# Mutating a minibinder against a PadR N-terminal domain-containing protein

The target was a transcription regulator PadR N-terminal domain-containing protein from Candidatus Desantisbacteria.

Target sequence: MTEGGNMGVKMFEPPEIPEKYMKNFILKMPFVRLGVLHVLSKEPSCGNKIAEMMSPKVKGSKHGFPHKLNPNVLYPLLYNLEKEGFISGKWEHPSKRTRRIYSITPKGKIMLVQLKKAVKPKIEEALKLMKNFAVELFDK

Starting binder: GLSPAEKLKKKQEKKVKKVMKRVKKFLKGKKTKKTKKETKKAVKKAYRDVAKLSAEFISDDDDEDEIIDAQLYGFVYALQALILLKLVEKAQ

In silico complex, binder last:
């Protein structure tokens, strides 16, 4: 039940997981929420543009991060962010409801600041783990 | 006393360390098509195991710090496995 962004490379194919866990895991991904709020802090954007802005550098990347968000992941996230008051959406064409333009709210700007503070020490820990890995790998 | 995220970290770390020892032995030893294939297979399995552990992670209380830690560990150990795979692939 996982829609991975890795195409044509079996070693990077995500494992099958129950939809319940996929939704719970993805909707509570602080890094992905940070990315969406960051994009919208610069300018109002539709879902396709948000996905593009979060993944413009990924050309068949084997790293998996930043990873292009599947629409089945992104739009539930946008729905929840709007429901929680962090972003607000407006239909570009209200009578047709074909494209929704999102803007960050004042509450969303506060959340963005809080997420950046929470993520910074985690990035520092990641760098430490990678340093220890490199030391051990190249140690005789 | 370990948190759910710390338990995840330990499991993923163990899988990567085990395969890193195999990669180090392969890189220092005699490189044949057979040992390269077997080593690649082991690294690919470790990557999949790391990814599976991340996908199965559950935090009972929506603790944002636990969720961030779990995402961090999943990313870091998956990246380590991919680096090991690249080293094996580049080996002559």
């Amino acid at each position: 039940m996982t829609e991975g962004g890795n195409m044509g490379v079996k070693m990077f194919e995500p494992p099958e997981i129950p939809e319940k866990y996929m939704k719970n895991f993805i909707l509570k991904m602080p890094f992905v929420r940070l990315g969406v709020l960051h994009v919208l802090s610069k300018e109002p954007s539709c879902g396709n543009k948000i996905a593009e802005m979060m993944s413009p550098k990924v050309k068949g990347s084997k790293h998996g991060f930043p990873h292009k968000l599947n629409p089945n992941v992104l739009y539930p996230l946008l729905y929840n962010l709007e429901k929680e008051g962090f972003i607000s959406g407006k239909w570009e064409h209200p009578s047709k409801r074909t494209r929704r333009i999102y803007s960050i709210t004042p509450k969303g700007k506060i959340m963005l600041v809080q997420l950046k503070k929470a993520v910074k020490p985690k990035i520092e820990e990641a760098l430490k783990l990678m340093k220890n890995f490199a030391v051990e790998l190249f140690d005789k | 006393g370990l948190s759910p995220a710390e338990k995840l970290k330990k499991k993923q770390e163990k899988k990567v360390k085990k395969v890193m020892k195999r990669v180090k032995k392969f890189l220092k030893g005699k490189k044949t098509k057979k040992t390269k294939k077997e080593t690649k297979k082991a690294v690919k399995k470790a990557y999949r195991d790391v990814a599976k552990l991340s996908a199965e992670f559950i935090s009972d209380d929506d603790d944002e710090d636990e969720i961030i830690d779990a995402q961090l560990y999943g990313f870091v150990y998956a990246l380590q496995a991919l680096i090991l795979l690249k080293l094996v692939e580049k080996a002559q």

All structures and outcomes here were computed, and none was measured in an assay.

## 1. Positions 20 and 71

With leucine in place of the binder's Met20 and aspartate in place of Gln71, predicted binding was greatly reduced. Met20 had rested against target Phe133, Glu136 and Leu137, and Gln71 against target Phe25, Met29 and Phe31. Burying a charge among those last three could be costly, but no reliable complex emerged, and neither mutation was tested alone.

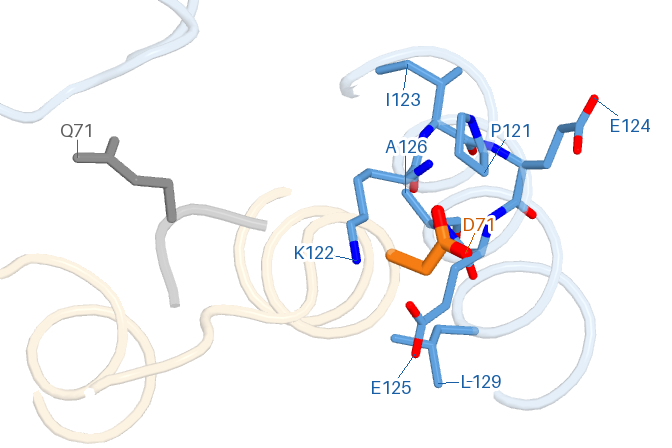
Aspartate (orange) in place of Gln71 (gray), overlaid on the earlier pose, with target Pro121 to Ala126 and Leu129 (blue). Here and below, any dashes link polar atoms that lie close in one sampled model; the discussion ignores those that don't recur across predictions.

## 2. Positions 51, 55 and 57

Tyrosine in place of Ala51, valine in place of Ala55 and arginine in place of Phe57 left predicted binding unchanged. All three original helix 2 residues had only grazed the target. In a shifted pose, Tyr51 met target Pro14, Pro15, Ile17 and Phe25, Val55 met target Ile17 and Tyr21, and Arg57 held no contact. The added packing brought no net benefit.

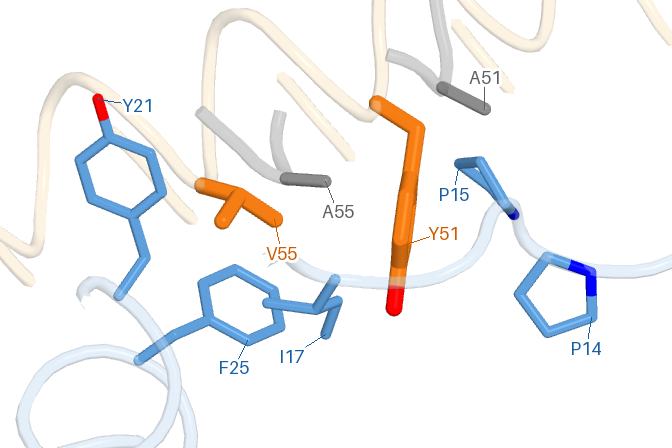
Tyrosine and valine in place of Ala51 and Ala55, with target Pro14, Pro15, Ile17, Tyr21 and Phe25.

## 3. Position 85

Isoleucine in place of Leu85 gave a predicted loss. Neither side chain consistently touched the target, though the binder moved and its Lys24 gained a salt bridge to target Glu136. The contacts did not explain the loss; perhaps the beta-branched isoleucine suited helix 3 less well.

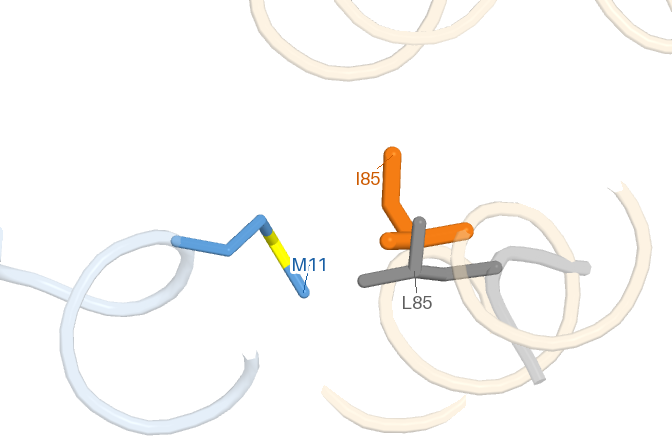
Isoleucine in place of Leu85, with target Met11.

## 4. Positions 75 and 85

Methionine in place of Phe75 and phenylalanine in place of Leu85 made no real difference to predicted binding. Position 75 traded one aromatic target partner, Phe65, for another, Phe31, while position 85 stayed out of contact. Binder Asp62 lost its salt bridge to target Lys28 at no evident cost.

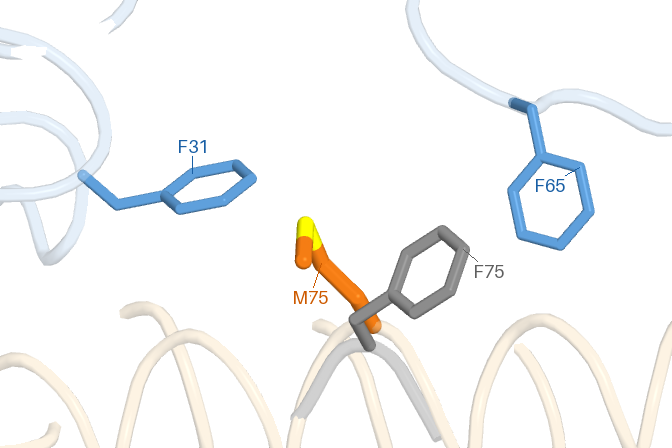
Methionine in place of Phe75, with target Phe31 and Phe65.

## 5. Position 73

With phenylalanine in place of Tyr73, predicted binding held level. Removing the hydroxyl ended a hydrogen bond to target Glu125, but the ring still lay against Glu125 and Leu129 in the shifted pose. Binder Asp62 again lost its salt bridge, so both polar links seemed dispensable.

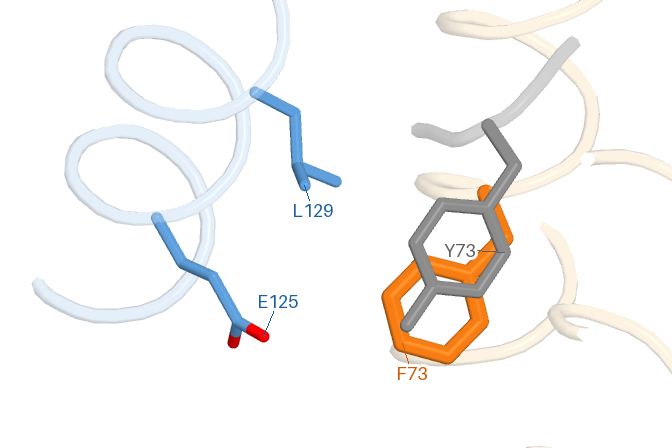
Phenylalanine in place of Tyr73, with target Glu125 and Leu129.

## 6. Positions 62 and 67

The variant with glutamate in place of Asp62 and leucine in place of Ile67 was predicted to bind worse. Loop residue 62 still paired with target Lys28, and residue 67 still touched target Lys28 and Pro30. However, the pose moved and binder Tyr73 stopped packing against target Glu125. The contacts offered no clear cause.

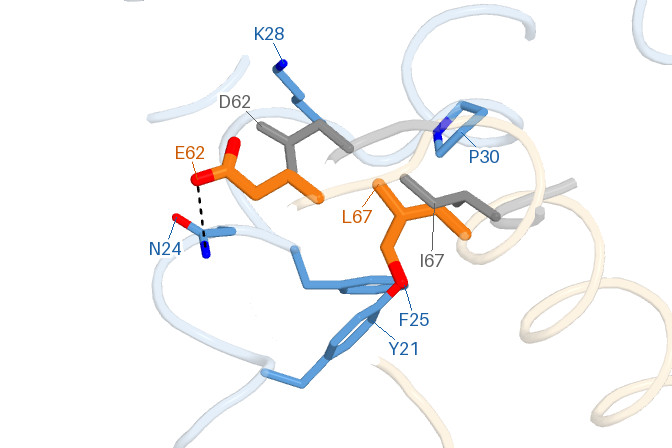
Glutamate and leucine in place of Asp62 and Ile67, with target Tyr21, Asn24, Phe25, Lys28 and Pro30.

## 7. Positions 68 and 72

Leucine in place of Ile68 and methionine in place of Leu72 were predicted to boost binding. As the binder resettled, position 68 kept target Pro30 and Lys122, released Phe31 and reached Ala118 and Val119. Met72 took over target Phe31 while retaining Lys122, Glu125 and Ala126. Together, these helix 3 side chains probably fitted the largely nonpolar patch more closely. This variant became the best design so far.

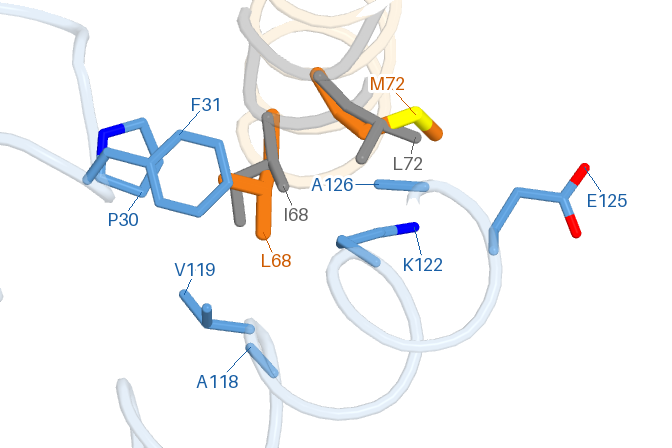
Leucine and methionine in place of Ile68 and Leu72, with target Pro30, Phe31, Ala118, Val119, Lys122, Glu125 and Ala126.

## 8. Position 85

Predicted binding was unchanged by phenylalanine in place of Leu85, this time on its own. The leucine had made no lasting contact and the ring merely brushed target Met7, so the extra bulk apparently found little to bury.

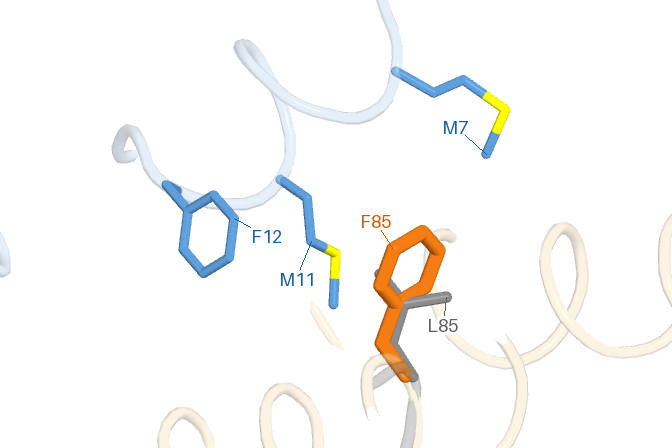
Phenylalanine in place of Leu85, with target Met7, Met11 and Phe12.

## 9. Positions 51, 79 and 86

Glycine in place of Ala51, phenylalanine in place of Leu79 and arginine in place of Lys86 were neutral for predicted binding. Position 51 remained clear of the target, and Phe79 kept the leucine's hydrophobic contact with target Met130. Arg86 newly reached target Met11 and Phe12, without an overall payoff.

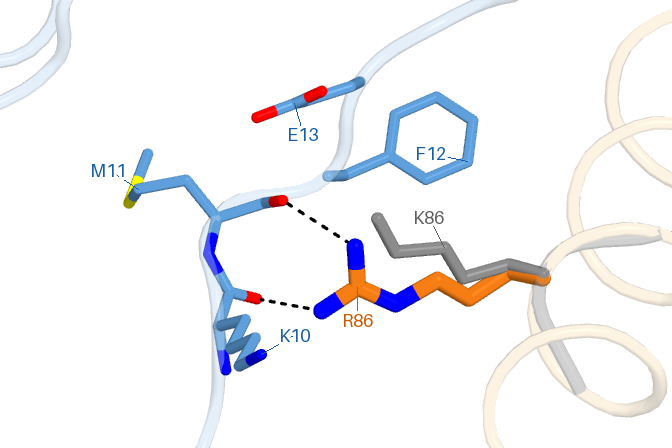
Arginine in place of Lys86, the old binder overlaid on the new pose, with target Lys10 to Glu13.

## 10. Positions 40 and 82

Tyrosine in place of Lys40 and glutamine in place of Leu82 produced neither a predicted gain nor a loss. Neither position engaged the target before or after. The pose shifted and binder Lys28 formed a hydrogen bond to the backbone of target Lys140, to no apparent advantage.

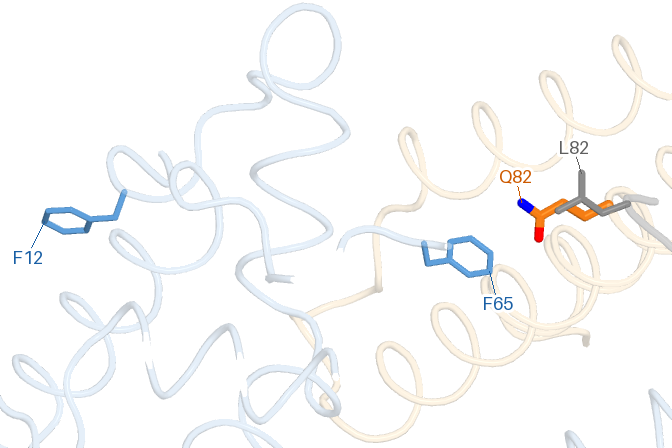
Glutamine in place of Leu82, with target Phe12 and Phe65.

## 11. Positions 44, 65 and 80

Arginine in place of both Lys44 and Asp65, with asparagine in place of Gln80, caused a large predicted loss. Lys44 had been out of contact, but Asp65 had formed a salt bridge with target Lys122. Gln80 had hydrogen-bonded to the backbone of target Leu129 and leaned on Met130 and Phe133. Charge reversal and a shorter amide were both plausible causes, though the new complex was too uncertain to inspect.

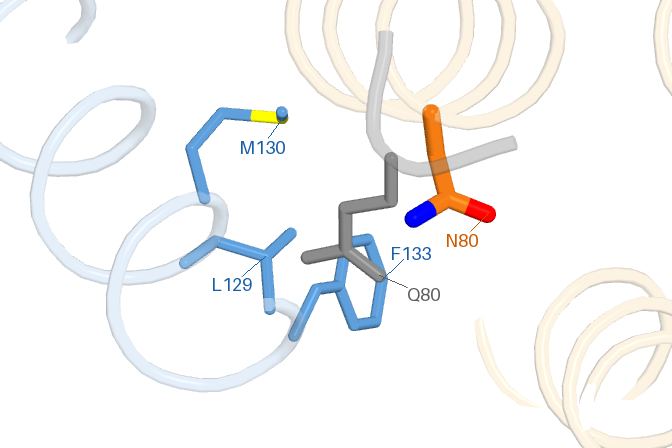
Asparagine in place of Gln80, with target Leu129, Met130 and Phe133.

## 12. Position 27

Arginine in place of the binder's Leu27 left predicted binding where it was. This helix 1 position had no stable target contact with either side chain, which probably explained its tolerance of a charge.

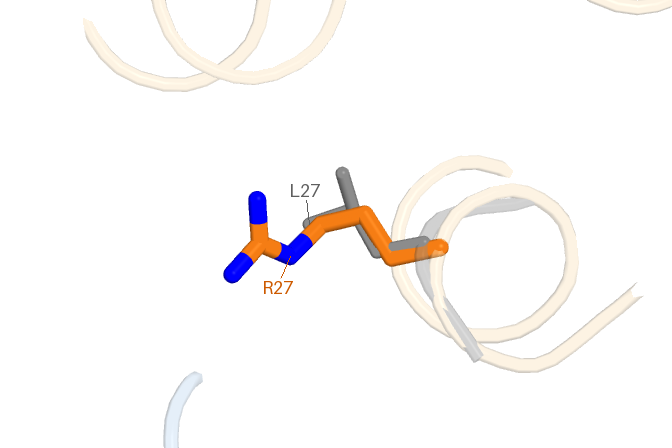
Arginine in place of Leu27, the old binder overlaid on the new pose, with no target residue near enough to show.

## 13. Positions 55, 62 and 72

Predicted binding improved with leucine in place of Ala55, glutamine in place of Asp62 and phenylalanine in place of Met72. In a new pose, Phe72 kept target Phe31 and Lys122 and exchanged Glu125 and Ala126 for Pro30, Val119 and Ile123, more hydrophobic company for a ring. Binder Phe75 also gained target Phe31. Leu55 lay against target Phe25, where alanine had only skimmed Tyr21, and position 62 made no contact either way. Better nonpolar burial was the likely reason, although no mutation was isolated. All three were carried forward.

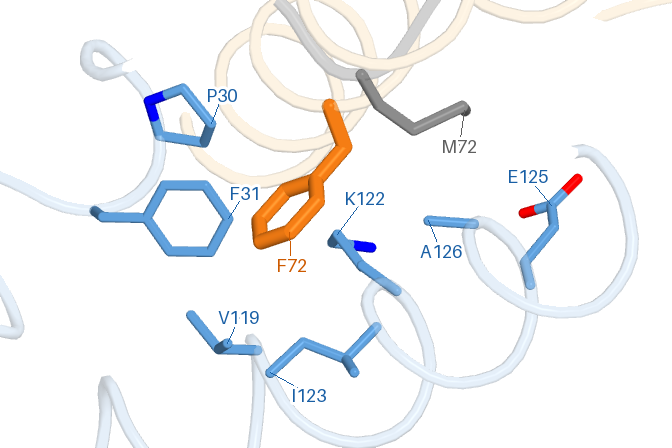
Phenylalanine in place of Met72, with target Pro30, Phe31, Val119, Lys122, Ile123, Glu125 and Ala126.

## 14. Positions 68 and 75

Isoleucine in place of Leu68 and leucine in place of Phe75 were predicted to diminish binding. Position 68 swapped target Ala118 for Pro30, and position 75 left target Leu27, Pro30 and Phe31 for Phe65. The binder shifted, and its Asp65 lost the salt bridge to target Lys122. Methionine had been tolerated at 75 earlier, so the ring may have mattered mainly alongside Phe72, or the cost may have come from position 68.

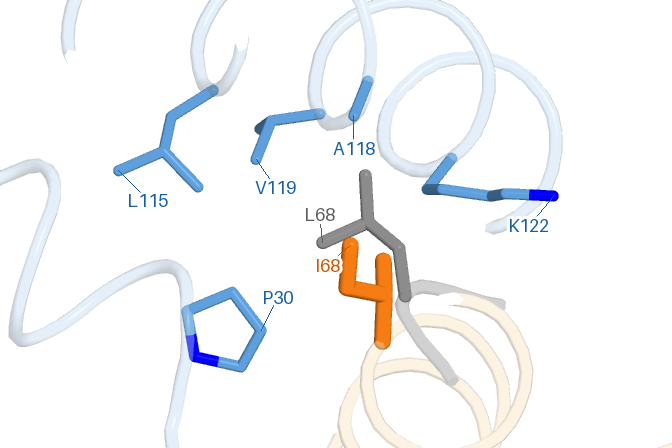
Isoleucine in place of Leu68, with target Pro30, Leu115, Ala118, Val119 and Lys122.

## 15. Positions 28, 48 and 78

Glutamate in place of the binder's Lys28, with glutamine in place of both Arg48 and Ala78, reduced predicted binding. Glu28 could not donate the lysine's hydrogen bond to the backbone of target Lys140, and position 48 stayed out of contact. Ala78 had sat against target Ile26, whereas Gln78 hardly reached target Phe25. The larger polar group may have nudged the binder aside, as binder Lys9, Tyr47 and Leu55 all lost packing.

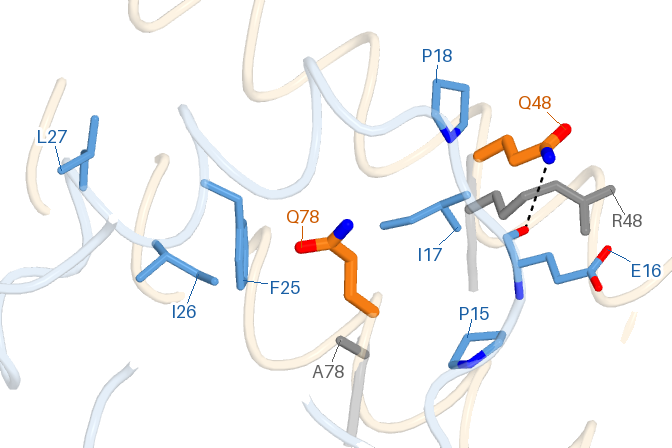
Glutamine in place of Arg48 and Ala78, with target Pro15 to Pro18 and Phe25 to Leu27.

## 16. Positions 20, 86 and 90

With lysine in place of Met20 and histidine in place of both Lys86 and Lys90, the design was predicted to bind far worse. Positions 86 and 90 were off the interface throughout. Lys20 kept target Phe133 and made a salt bridge with Glu136, but lost Leu137. The pose moved, and binder Lys24 lost its hydrogen bond to the backbone of target Asp139. An ion pair seemed a poor substitute for methionine's packing, though the histidines could have contributed.

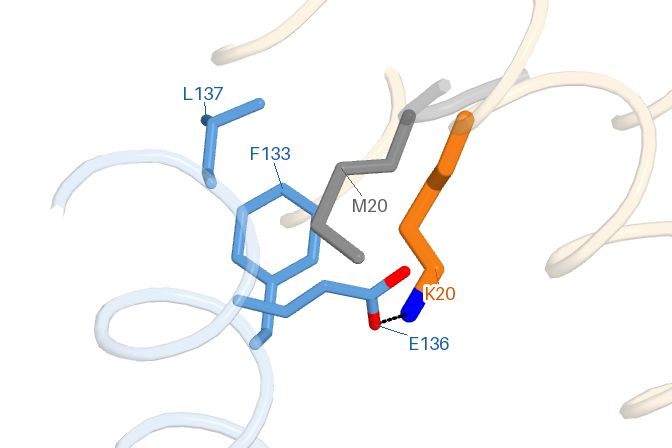
Lysine in place of Met20, with target Phe133, Glu136 and Leu137.

## 17. Position 66

Glutamine in place of Glu66 brought a predicted gain. Neither residue held a target contact. Elsewhere, binder Tyr47 left target Met22 and hydrogen-bonded to the backbone of Lys23, while binder Leu55 gained Met22. The effect was presumably indirect, perhaps from easing charge repulsion at the acidic start of helix 3. The mutation was kept.

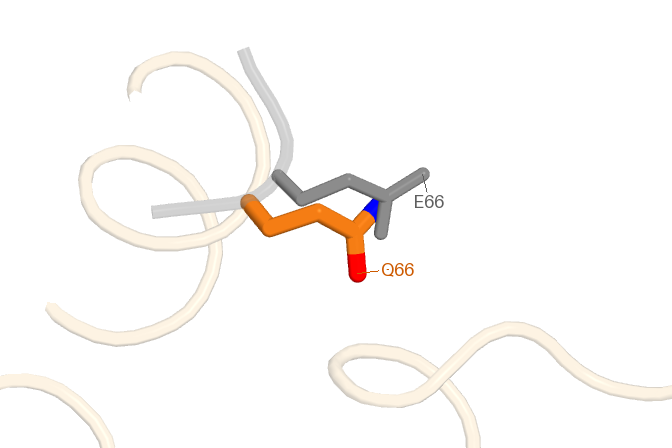
Glutamine in place of Glu66, with no target residue near enough to show.

## 18. Position 59

Tyrosine in place of Ser59 sharply reduced predicted binding. The serine, on helix 2, had been clear of the target, whereas the ring met target Phe12, Pro14 and Pro15. Binder Glu64 also came close to target Glu84. That repulsion, or crowding by the ring, may have outweighed the new packing.

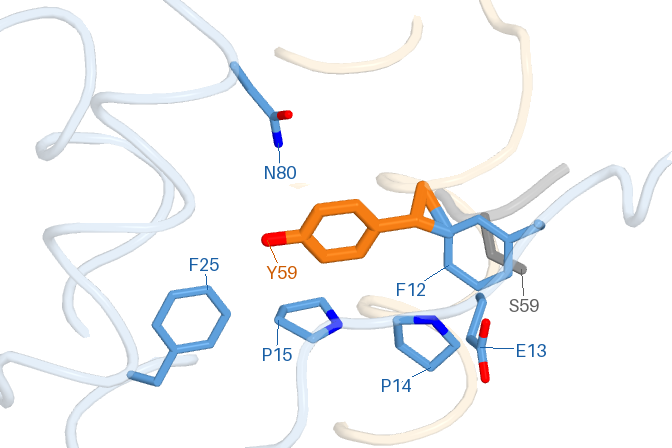
Tyrosine in place of Ser59, with target Phe12 to Pro15, Phe25 and Asn80.

## What the target wanted

The best design overall was variant 17, which carried Leu55, Gln62, Gln66, Leu68 and Phe72. It was predicted to bind far better than the starting binder, with a confidently modelled interface.

Final binder: GLSPAEKLKKKQEKKVKKVMKRVKKFLKGKKTKKTKKETKKAVKKAYRDVAKLSLEFISDDQDEDQILDAQFYGFVYALQALILLKLVEKAQ

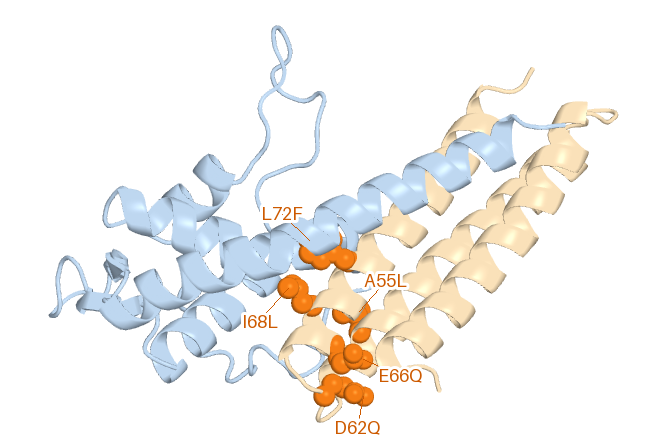
The final complex, with the target pale blue, the binder pale orange and the changed side chains as orange spheres.

The predictions favored a hydrophobic face on helix 3. Binder Leu68, Phe72 and Phe75 covered the target patch formed by Leu27, Pro30, Phe31, Ala118, Val119, Ile123 and the side chain of Lys122. Binder Val76, Leu79, Ile83, Leu84 and Leu87 continued along the target helix from Ala126 to Leu137, though most of these were never varied. Position 73 accepted either tyrosine or phenylalanine, and 79 leucine or phenylalanine.

Around that core, the predictions favored methionine at 20 against target Phe133 and Leu137, leucine at 55 against target Met22, aspartate at 65 opposite target Lys122, glutamine at 71 and 80, and alanine at 78. Most of this evidence came from combined mutations, whereas neutral glutamine at 66 helped by itself.

They disfavored isoleucine at 85 and tyrosine at 59 and, less certainly, a charge at 20 or 71 and a positive charge at 65. Extra contacts with the target's N-terminal stretch, from Met7 to Ile17, never produced a predicted gain.